# Substitutions in a nanobody modelled against archaeal IF-2 subunit beta

A phenylalanine on a strand was the only aromatic residue at this site on translation initiation factor IF-2 subunit beta from a Micrarchaeota archaeon. The site also included a helix and a loop bearing two cysteines. All structures and binding effects were computed, and none was measured experimentally.

Target sequence: MSSANYEALLTRVKEKHSVKTSSGERFEAPVFIIALVGSKTFIKNFEEVAEKLRRPKEFLAKFLFKELATPGALQGRELILHAKLQPRLMQEKLASFITRMVMCKECGKPDTHLEHGGRHVEFIVCEACGARRPAL

Starting nanobody (VHH) sequence: QVQLVESGGGLVQAGGSLRLSCAASGSISSILQMGWYRQAPGKQREVVATSFIDGSTYYADSVKGRFTISRDNDKNTVDLQMNNLKPEDTADYYCRALILTGLNTWEAYWGQGTQVTVSS

Modelled complex:
């Protein structure tokens, strides 16, 4: 996102905070903290992001490995990806994870968790409305 | 401010087709997902189909193979092509968009709804 687009976004946010939203549904989404070191991408706060989303860090890592077609490793509280990836791409993939794997598809709220169903099946379970769906 | 406007609803015979369209207008920075929900009389609102920012889609089991969602990011529109319609598809159909409204704040917006009635 360019500096001019960022300023335009902030201006629109300030205007919306003075005007009621159509639904009032809000979510403060986490963001990745990215460091590019040589040919690798480090997600410095990876575990904290997974914890905020109430997902095992292995679950989020597997999603990223598939979506980016890039190998990597969990080290400590970080994820290391074995490719130089643009921070904007990483934030887009996180947003995709949240919308697909965290947000309840029935009520739209983010208050969900993962439950094992056996046979390589995991379910996303909404704490607000009780909806259950396969994580795939 | 953001507004979502649906169109394309109406009365159709079973087995027929309709195309719904939803346009988002106003001060829009980023749309993270757009999709369709429906609510039949006396029932809870349920998801029909969702188009995500990465181009992937989700469909409720009841509509897979019959409905197709498509999104145009340049026009901020999402369309729902509904084929082989059944009486149980009768409902008010609502467009929903999840939009970035703060540094890391996401907000949902809903359209006014459009009625689809499928007669036997």
């Amino acid at each position: 996102m360019s500096s001019a687009n960022y300023e335009a976004l902030l201006t629109r946010v300030k205007e919306k905070h003075s005007v009621k939203t159509s639904s009032g549904e809000r979510f403060e989404a986490p963001v990745f903290i990215i460091a590019l070191v040589g040919s690798k991408t480090f997600i410095k706060n990876f575990e904290e992001v997974a914890e905020k989303l109430r997902r095992p860090k292995e679950f989020l890592a597997k999603f990223l490995f598939k979506e980016l077609a890039t190998p990597g490793a969990l080290q400590g509280r970080e994820l290391i990806l074995h490719a130089k990836l643009q921070p904007r791409l990483m934030q887009e993939k996180l947003a995709s994870f949240i919308t697909r794997m965290v947000m309840c598809k029935e009520c739209g709220k983010p208050d969900t968790h993962l439950e094992h169903g056996g046979r390589h099946v995991e379910f996303i379970v909404c704490e607000a409305c009780g909806a259950r769906r396969p994580a795939l | 401010q953001v507004q979502l406007v649906e169109s394309g609803g109406g009365l159709v015979q079973a087995g027929g087709s309709l195309r719904l369209s939803c346009a988002a207008s106003g001060s829009i920075s980023s749309i993270l997902q757009m999709g369709w929900y429906r609510q039949a009389p006396g029932k809870q609102r349920e998801v029909v189909a969702t188009s995500f920012i990465d181009g992937s889609t989700y469909y409720a089991d009841s509509v897979k193979g019959r409905f197709t969602i498509s999104r145009d990011n340049d026009k901020n529109t999402v369309d729902l092509q509904m084929n082989n319609l059944k009486p149980e598809d009768t409902a008010d159909y609502y467009c929903r968009a999840l939009i970035l409204t703060g540094l890391n704040t996401w907000e949902a917006y809903w359209g006014q709804g459009t009625q689809v009635t499928v007669s036997s």

Numbering was sequential along each chain. Initially, the binder's CDR3 paired with the strand around target Phe27, while CDR2 and framework residues met the helix and the loop around target Lys105. Each candidate was made from, and compared with, the best design at that point, called the reference. All substitutions were in the binder.

## Tyr58Arg

Judged against the reference, Tyr58Arg conferred diminished predicted binding. The CDR2 tyrosine had rested against target Lys105, whereas the arginine candidate could not be placed with confidence. Exchanging a ring for a positive charge near that lysine may have been unfavorable. The starting design was kept.

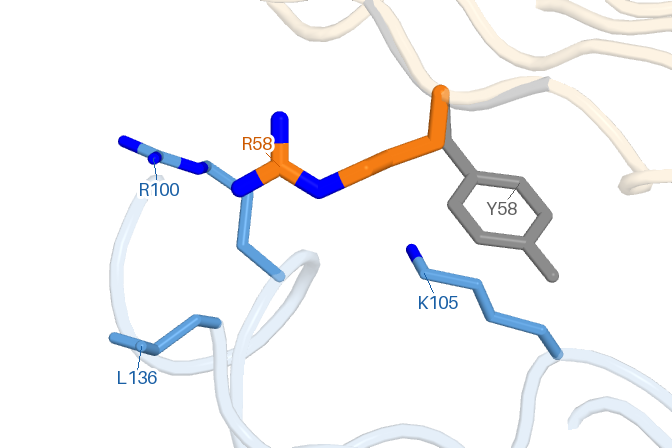
Tyr58Arg overlaid on the earlier pose near target Arg100, Lys105 and Leu136, with the old side chain gray, the new one orange and target residues blue. Dashes in these pictures mark polar contacts in a single prediction; the text follows the consensus of the predictions, so the two can differ.

## Tyr58Phe and Trp106Phe

With Tyr58Phe and Trp106Phe together, predicted affinity improved greatly over the reference. The pose shifted, and the CDR2 ring at position 58 moved from target Lys105 to Glu106. In CDR3, Phe106 kept the tryptophan's backbone hydrogen bonding to target Phe27 and its packing with Phe27, Ala29 and Ile98, but exchanged Ala95 and Thr99 for Met103. Binder Asn104 also gained contact with target Val31.

The smaller ring may have fitted better between strand and helix, although neither substitution was tested alone. Both were carried forward.

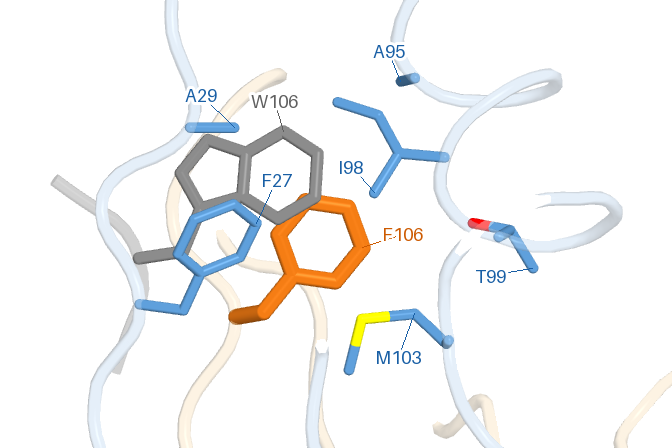
Trp106Phe with target Phe27, Ala29, Ala95, Ile98, Thr99 and Met103.

## Phe58Asn and Phe106Glu

Phe58Asn with Phe106Glu appeared strongly detrimental to predicted binding. No reliable pose emerged once the rings facing target Glu106 and the hydrophobic patch around target Phe27 were both removed. Burying a carboxylate in that patch would probably be costly, but the two effects could not be separated. The pair was discarded.

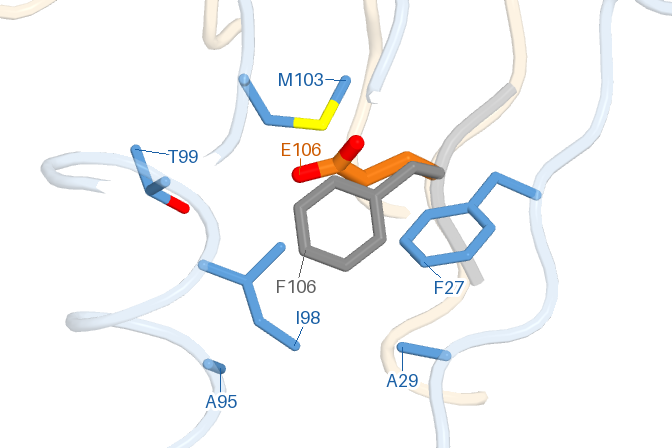
Phe106Glu overlaid on the earlier pose near target Phe27, Ala29, Ile98 and Met103.

## Asn104Leu

Asn104Leu was predicted to make the binder neither tighter nor looser than the reference. This CDR3 residue retained its backbone pairing with target Ala29 and its packing with Ala29 and Val31. Leucine gave up a further hydrogen bond to the Ala29 backbone but reached Leu94 and Ala95 on the target helix, so loss and gain may have balanced. The reference was unchanged.

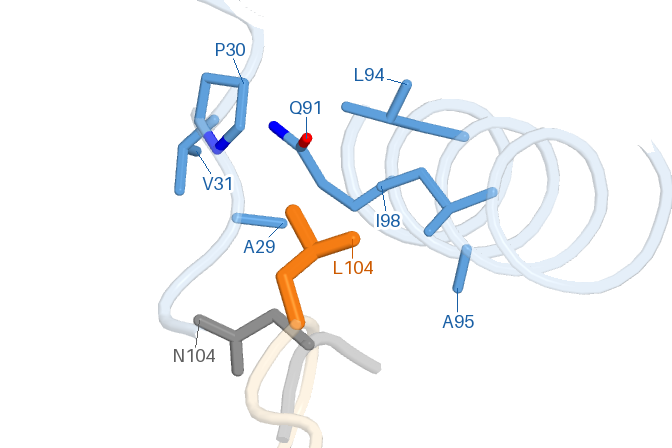
Asn104Leu with target Ala29, Val31, Leu94 and Ala95.

## Arg96Ala

In terms of predicted binding, Arg96Ala was a large step backward from the reference. At the base of CDR3, the arginine had formed a salt bridge with target Glu25 and a hydrogen bond to the backbone of target Cys107. An alanine side chain could supply neither, and the modelled complex became uncertain. This suggested that linking the target's strand and loop helped anchor the binder. Arginine was retained.

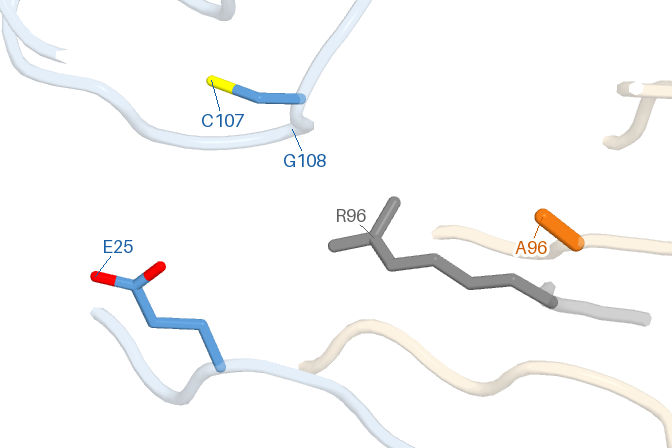
Arg96Ala with target Glu25, Cys107 and Gly108.

## Phe58His

Following Phe58His, the target was expected to be bound worse than by the reference. Phenylalanine had lain against target Glu106, but histidine made no consistent target contact. The pose moved, and binder Leu32 and Phe52 both lost contact with target Thr99. Together with the arginine result, this suggested a preference for a largely nonpolar ring at this CDR2 position. Phenylalanine stayed.

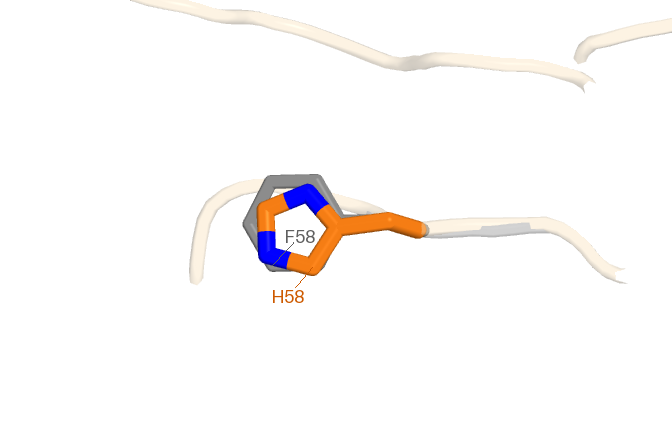
Phe58His with the old binder overlaid on the new pose and no target residue near enough to draw.

## Leu100Arg

Judged against the reference, Leu100Arg conferred improved predicted binding. The CDR3 leucine had only grazed target Ala95, whereas arginine formed a salt bridge with Glu92 on the same helix. The new charge pair apparently outweighed a lost contact between binder Phe106 and target Ala29. This candidate became the reference.

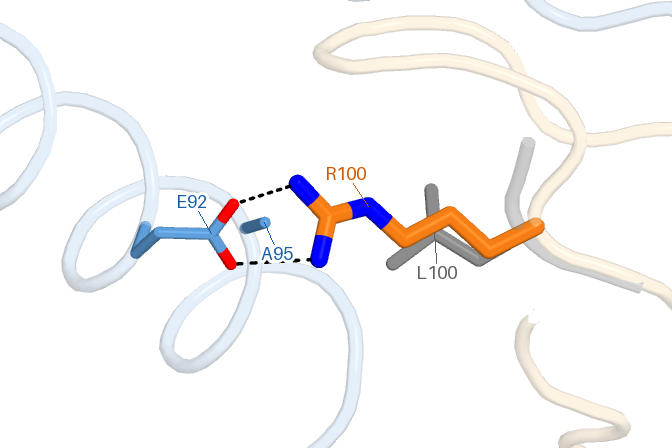
Leu100Arg with target Glu92 and Ala95.

## Ser56Leu

With Ser56Leu, predicted affinity was diminished versus the reference. The CDR2 serine had made marginal contact with target Lys105, and leucine packed against that residue more fully. The added contact did not explain the decline, and serine was kept.

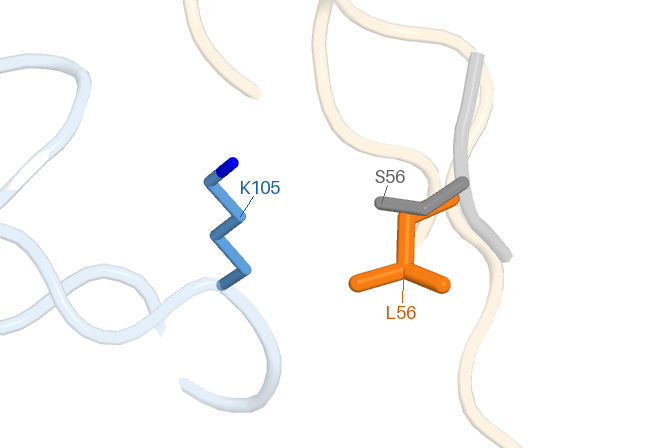
Ser56Leu with target Lys105.

## Asn104Leu with binder Arg100 present

In this background, Asn104Leu appeared beneficial to predicted binding. As before, leucine kept the backbone pairing with target Ala29, lost the additional hydrogen bond, and extended its packing from Ala29 and Val31 to Leu94 and Ala95. An aliphatic side chain plausibly suited these nonpolar neighbors, but the contacts did not reveal why the same exchange had earlier been neutral. The substitution was carried forward.

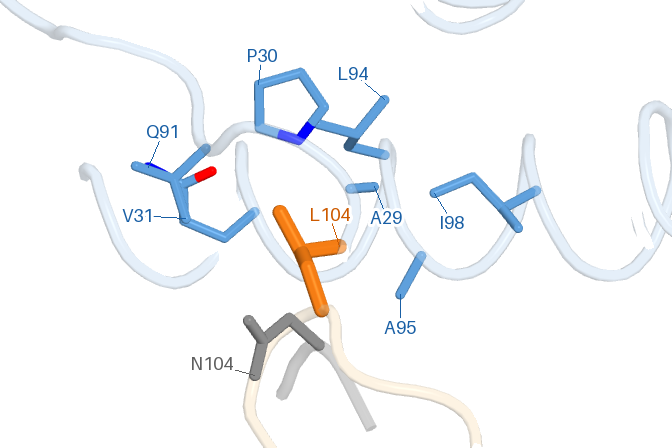
Asn104Leu with target Ala29, Val31, Leu94 and Ala95.

## Glu107Pro

Glu107Pro was predicted to yield a much looser binder than the reference. The CDR3 glutamate had packed against target Arg26, and its replacement left no dependable pose. Position 107 lay between binder Phe106 and Ala108, both paired with the target backbone, so proline's constrained geometry may have distorted the pairing as well as removing the side-chain contact. It was not adopted.

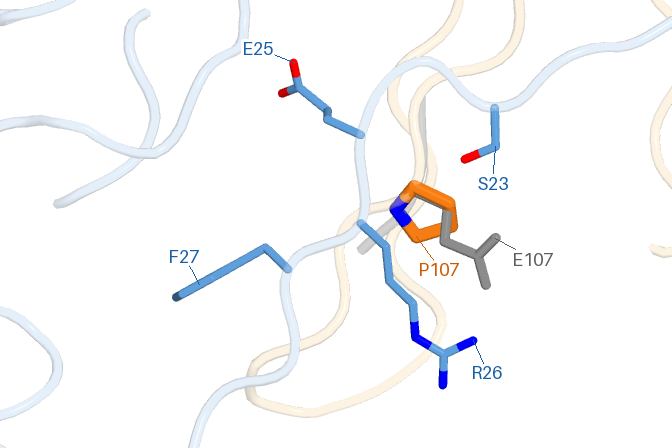
Glu107Pro overlaid on the earlier pose near target Ser23, Glu25, Arg26 and Phe27.

## Leu103Ile and Ala108Gly

In terms of predicted binding, Leu103Ile with Ala108Gly was neither a gain nor a loss. Both lay in CDR3. Isoleucine added target Arg88 and Glu92 to the existing Gln91 contact, while glycine kept the backbone bond to target Glu25 but lost the packing against it. Binder Thr105 gained a hydrogen bond and packing with target Glu28, and binder Phe106 reached target Ala95. These additions brought no evident net benefit, and the reference stood.

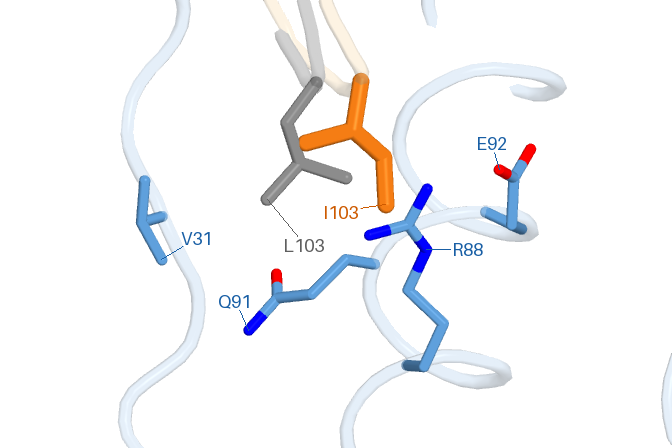
Leu103Ile with target Val31, Arg88, Gln91 and Glu92.

## Leu103Ile

Following Leu103Ile alone, the target was expected to be bound about as well as by the reference. Contact again spread from target Gln91 to Arg88 and Glu92, polar residues that perhaps offered little to a hydrophobic side chain. The result also implied that Ala108Gly had been roughly neutral in the preceding pair. Leucine was retained.

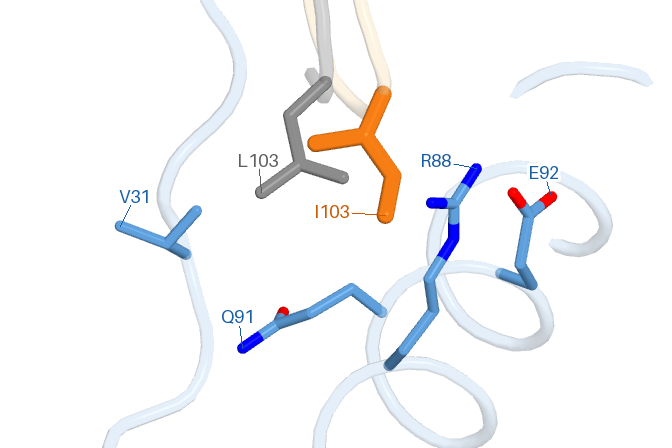
Leu103Ile with target Val31, Arg88, Gln91 and Glu92.

## Gln33Met and Leu103Ile

Judged against the reference, Gln33Met with Leu103Ile conferred essentially no change in predicted binding. The CDR1 glutamine had hydrogen-bonded to the backbone of target Lys105, Glu106 and Gly108, whereas methionine simply packed against Gly108. Binder Ile103 touched target Gln91 and Glu92.

Binder Tyr37 replaced Thr50 in bonding to the target Glu106 backbone, and binder Phe52 lost target Thr99 and Met103. New packing by binder Thr50 on target Glu106 and binder Leu104 on target Gln91 may have helped compensate. Neither substitution was kept.

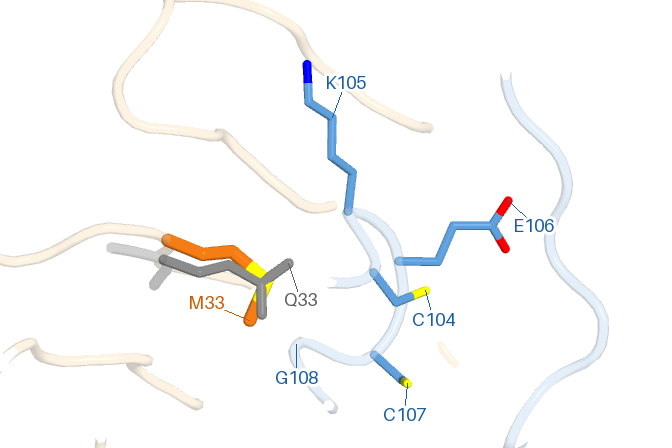
Gln33Met with the target loop from Cys104 to Gly108.

## Phe106Arg

With Phe106Arg, predicted affinity fell far below that of the reference. The CDR3 phenylalanine had paired with the backbone of target Phe27 and nestled against Phe27, Ile98 and Met103, while the arginine candidate had no well-defined pose. Consistent with the earlier candidate containing glutamate here, this hydrophobic patch seemed to tolerate charge poorly. The reference remained in place.

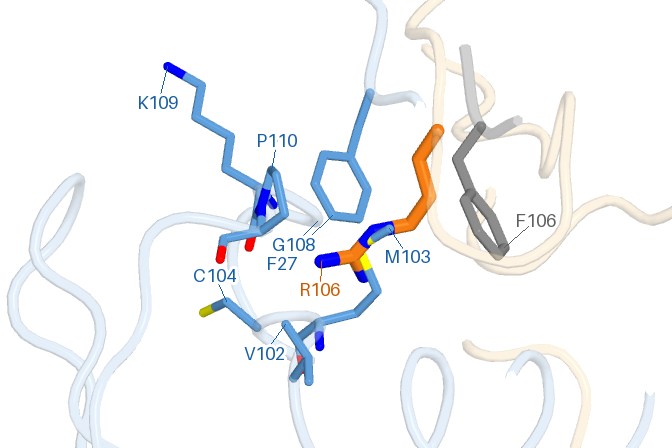
Phe106Arg overlaid on the earlier pose near target Phe27, Met103, Cys104 and Gly108.

## Leu104Phe and Glu107Thr

Leu104Phe with Glu107Thr appeared strongly detrimental to predicted binding. In CDR3, Phe104 kept the backbone bond to target Ala29 and contact with Val31, but traded packing with Ala29, Leu94 and Ala95 for Gln91. Binder Thr107 only brushed target Glu25 and Arg26, where glutamate had packed against Arg26.

New contacts from binder Leu103 to target Glu92 and binder Thr105 to target Glu28 did not compensate. A ring too bulky for the leucine's niche, loss of the acid beside target Arg26, or both could have been responsible. The pair was discarded.

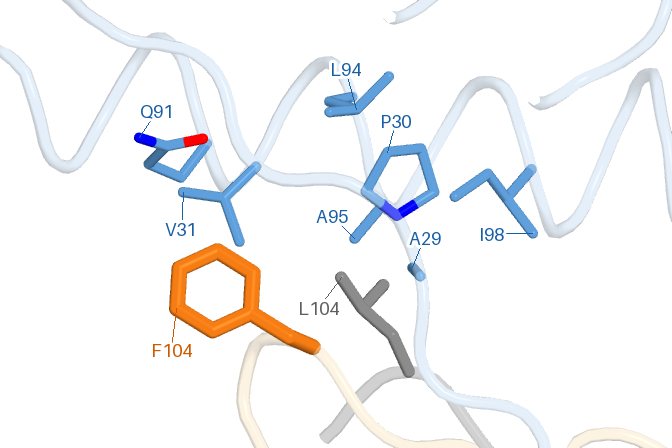
Leu104Phe with target Ala29, Val31, Gln91, Leu94 and Ala95.

## Ser56Ile

Ser56Ile was predicted to leave the binder neither tighter nor looser than the reference. Like serine, isoleucine at this CDR2 position scarcely reached target Lys105, although binder Arg96 gained a hydrogen bond to the target Gly24 backbone. Neither isoleucine nor leucine had helped, suggesting little to gain from aliphatic bulk here. Serine was kept.

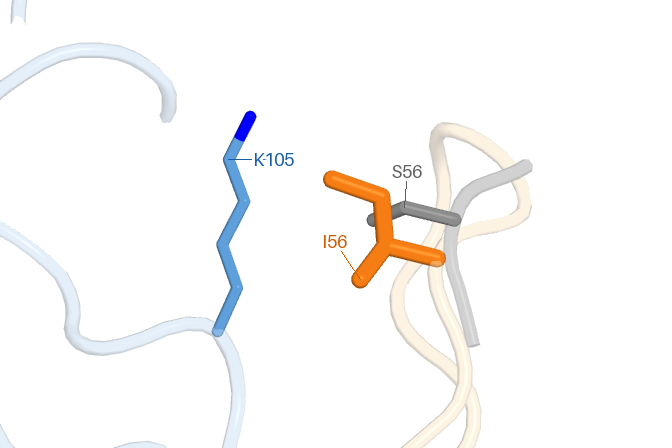
Ser56Ile with target Lys105.

## Resulting design and target preferences

The best design overall carried Tyr58Phe, Leu100Arg, Asn104Leu and Trp106Phe. It had a confidently modelled interface and was predicted to bind far better than the starting nanobody.

Final sequence: QVQLVESGGGLVQAGGSLRLSCAASGSISSILQMGWYRQAPGKQREVVATSFIDGSTFYADSVKGRFTISRDNDKNTVDLQMNNLKPEDTADYYCRALIRTGLLTFEAYWGQGTQVTVSS

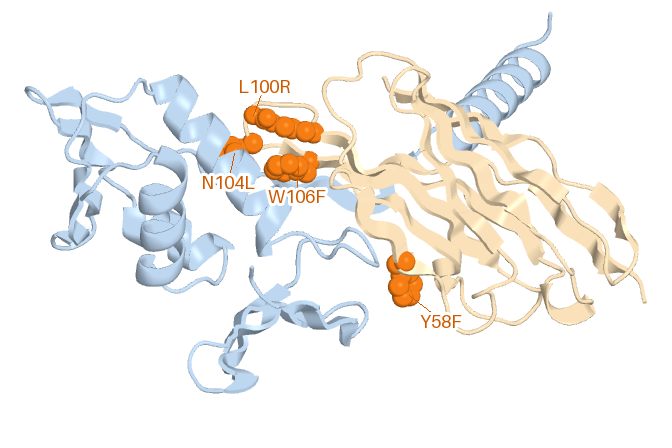
The final complex, with the target pale blue, the binder pale orange and side chains differing from the start as orange spheres.

The predictions favored a CDR3 whose backbone at positions 104, 106 and 108 paired with target Ala29, Phe27 and Glu25, respectively. They favored phenylalanine at binder position 106 against target Phe27, Ile98 and Met103, and leucine at 104 against target Val31, Leu94 and Ala95, although leucine helped only with binder Arg100 present. Arginines were preferred at binder positions 96 and 100, opposite target Glu25 and Glu92. The favored design also retained binder Glu107 beside target Arg26 and placed binder Phe58 against target Glu106.

The predictions argued against charge at binder position 106, alanine at 96, proline at 107, arginine or histidine at 58, leucine at 56, and the combination of Phe104 with Thr107. The substitutions tried at binder positions 33, 103 and 108 were tolerated without benefit, and additional contacts alone did not reliably improve predicted binding.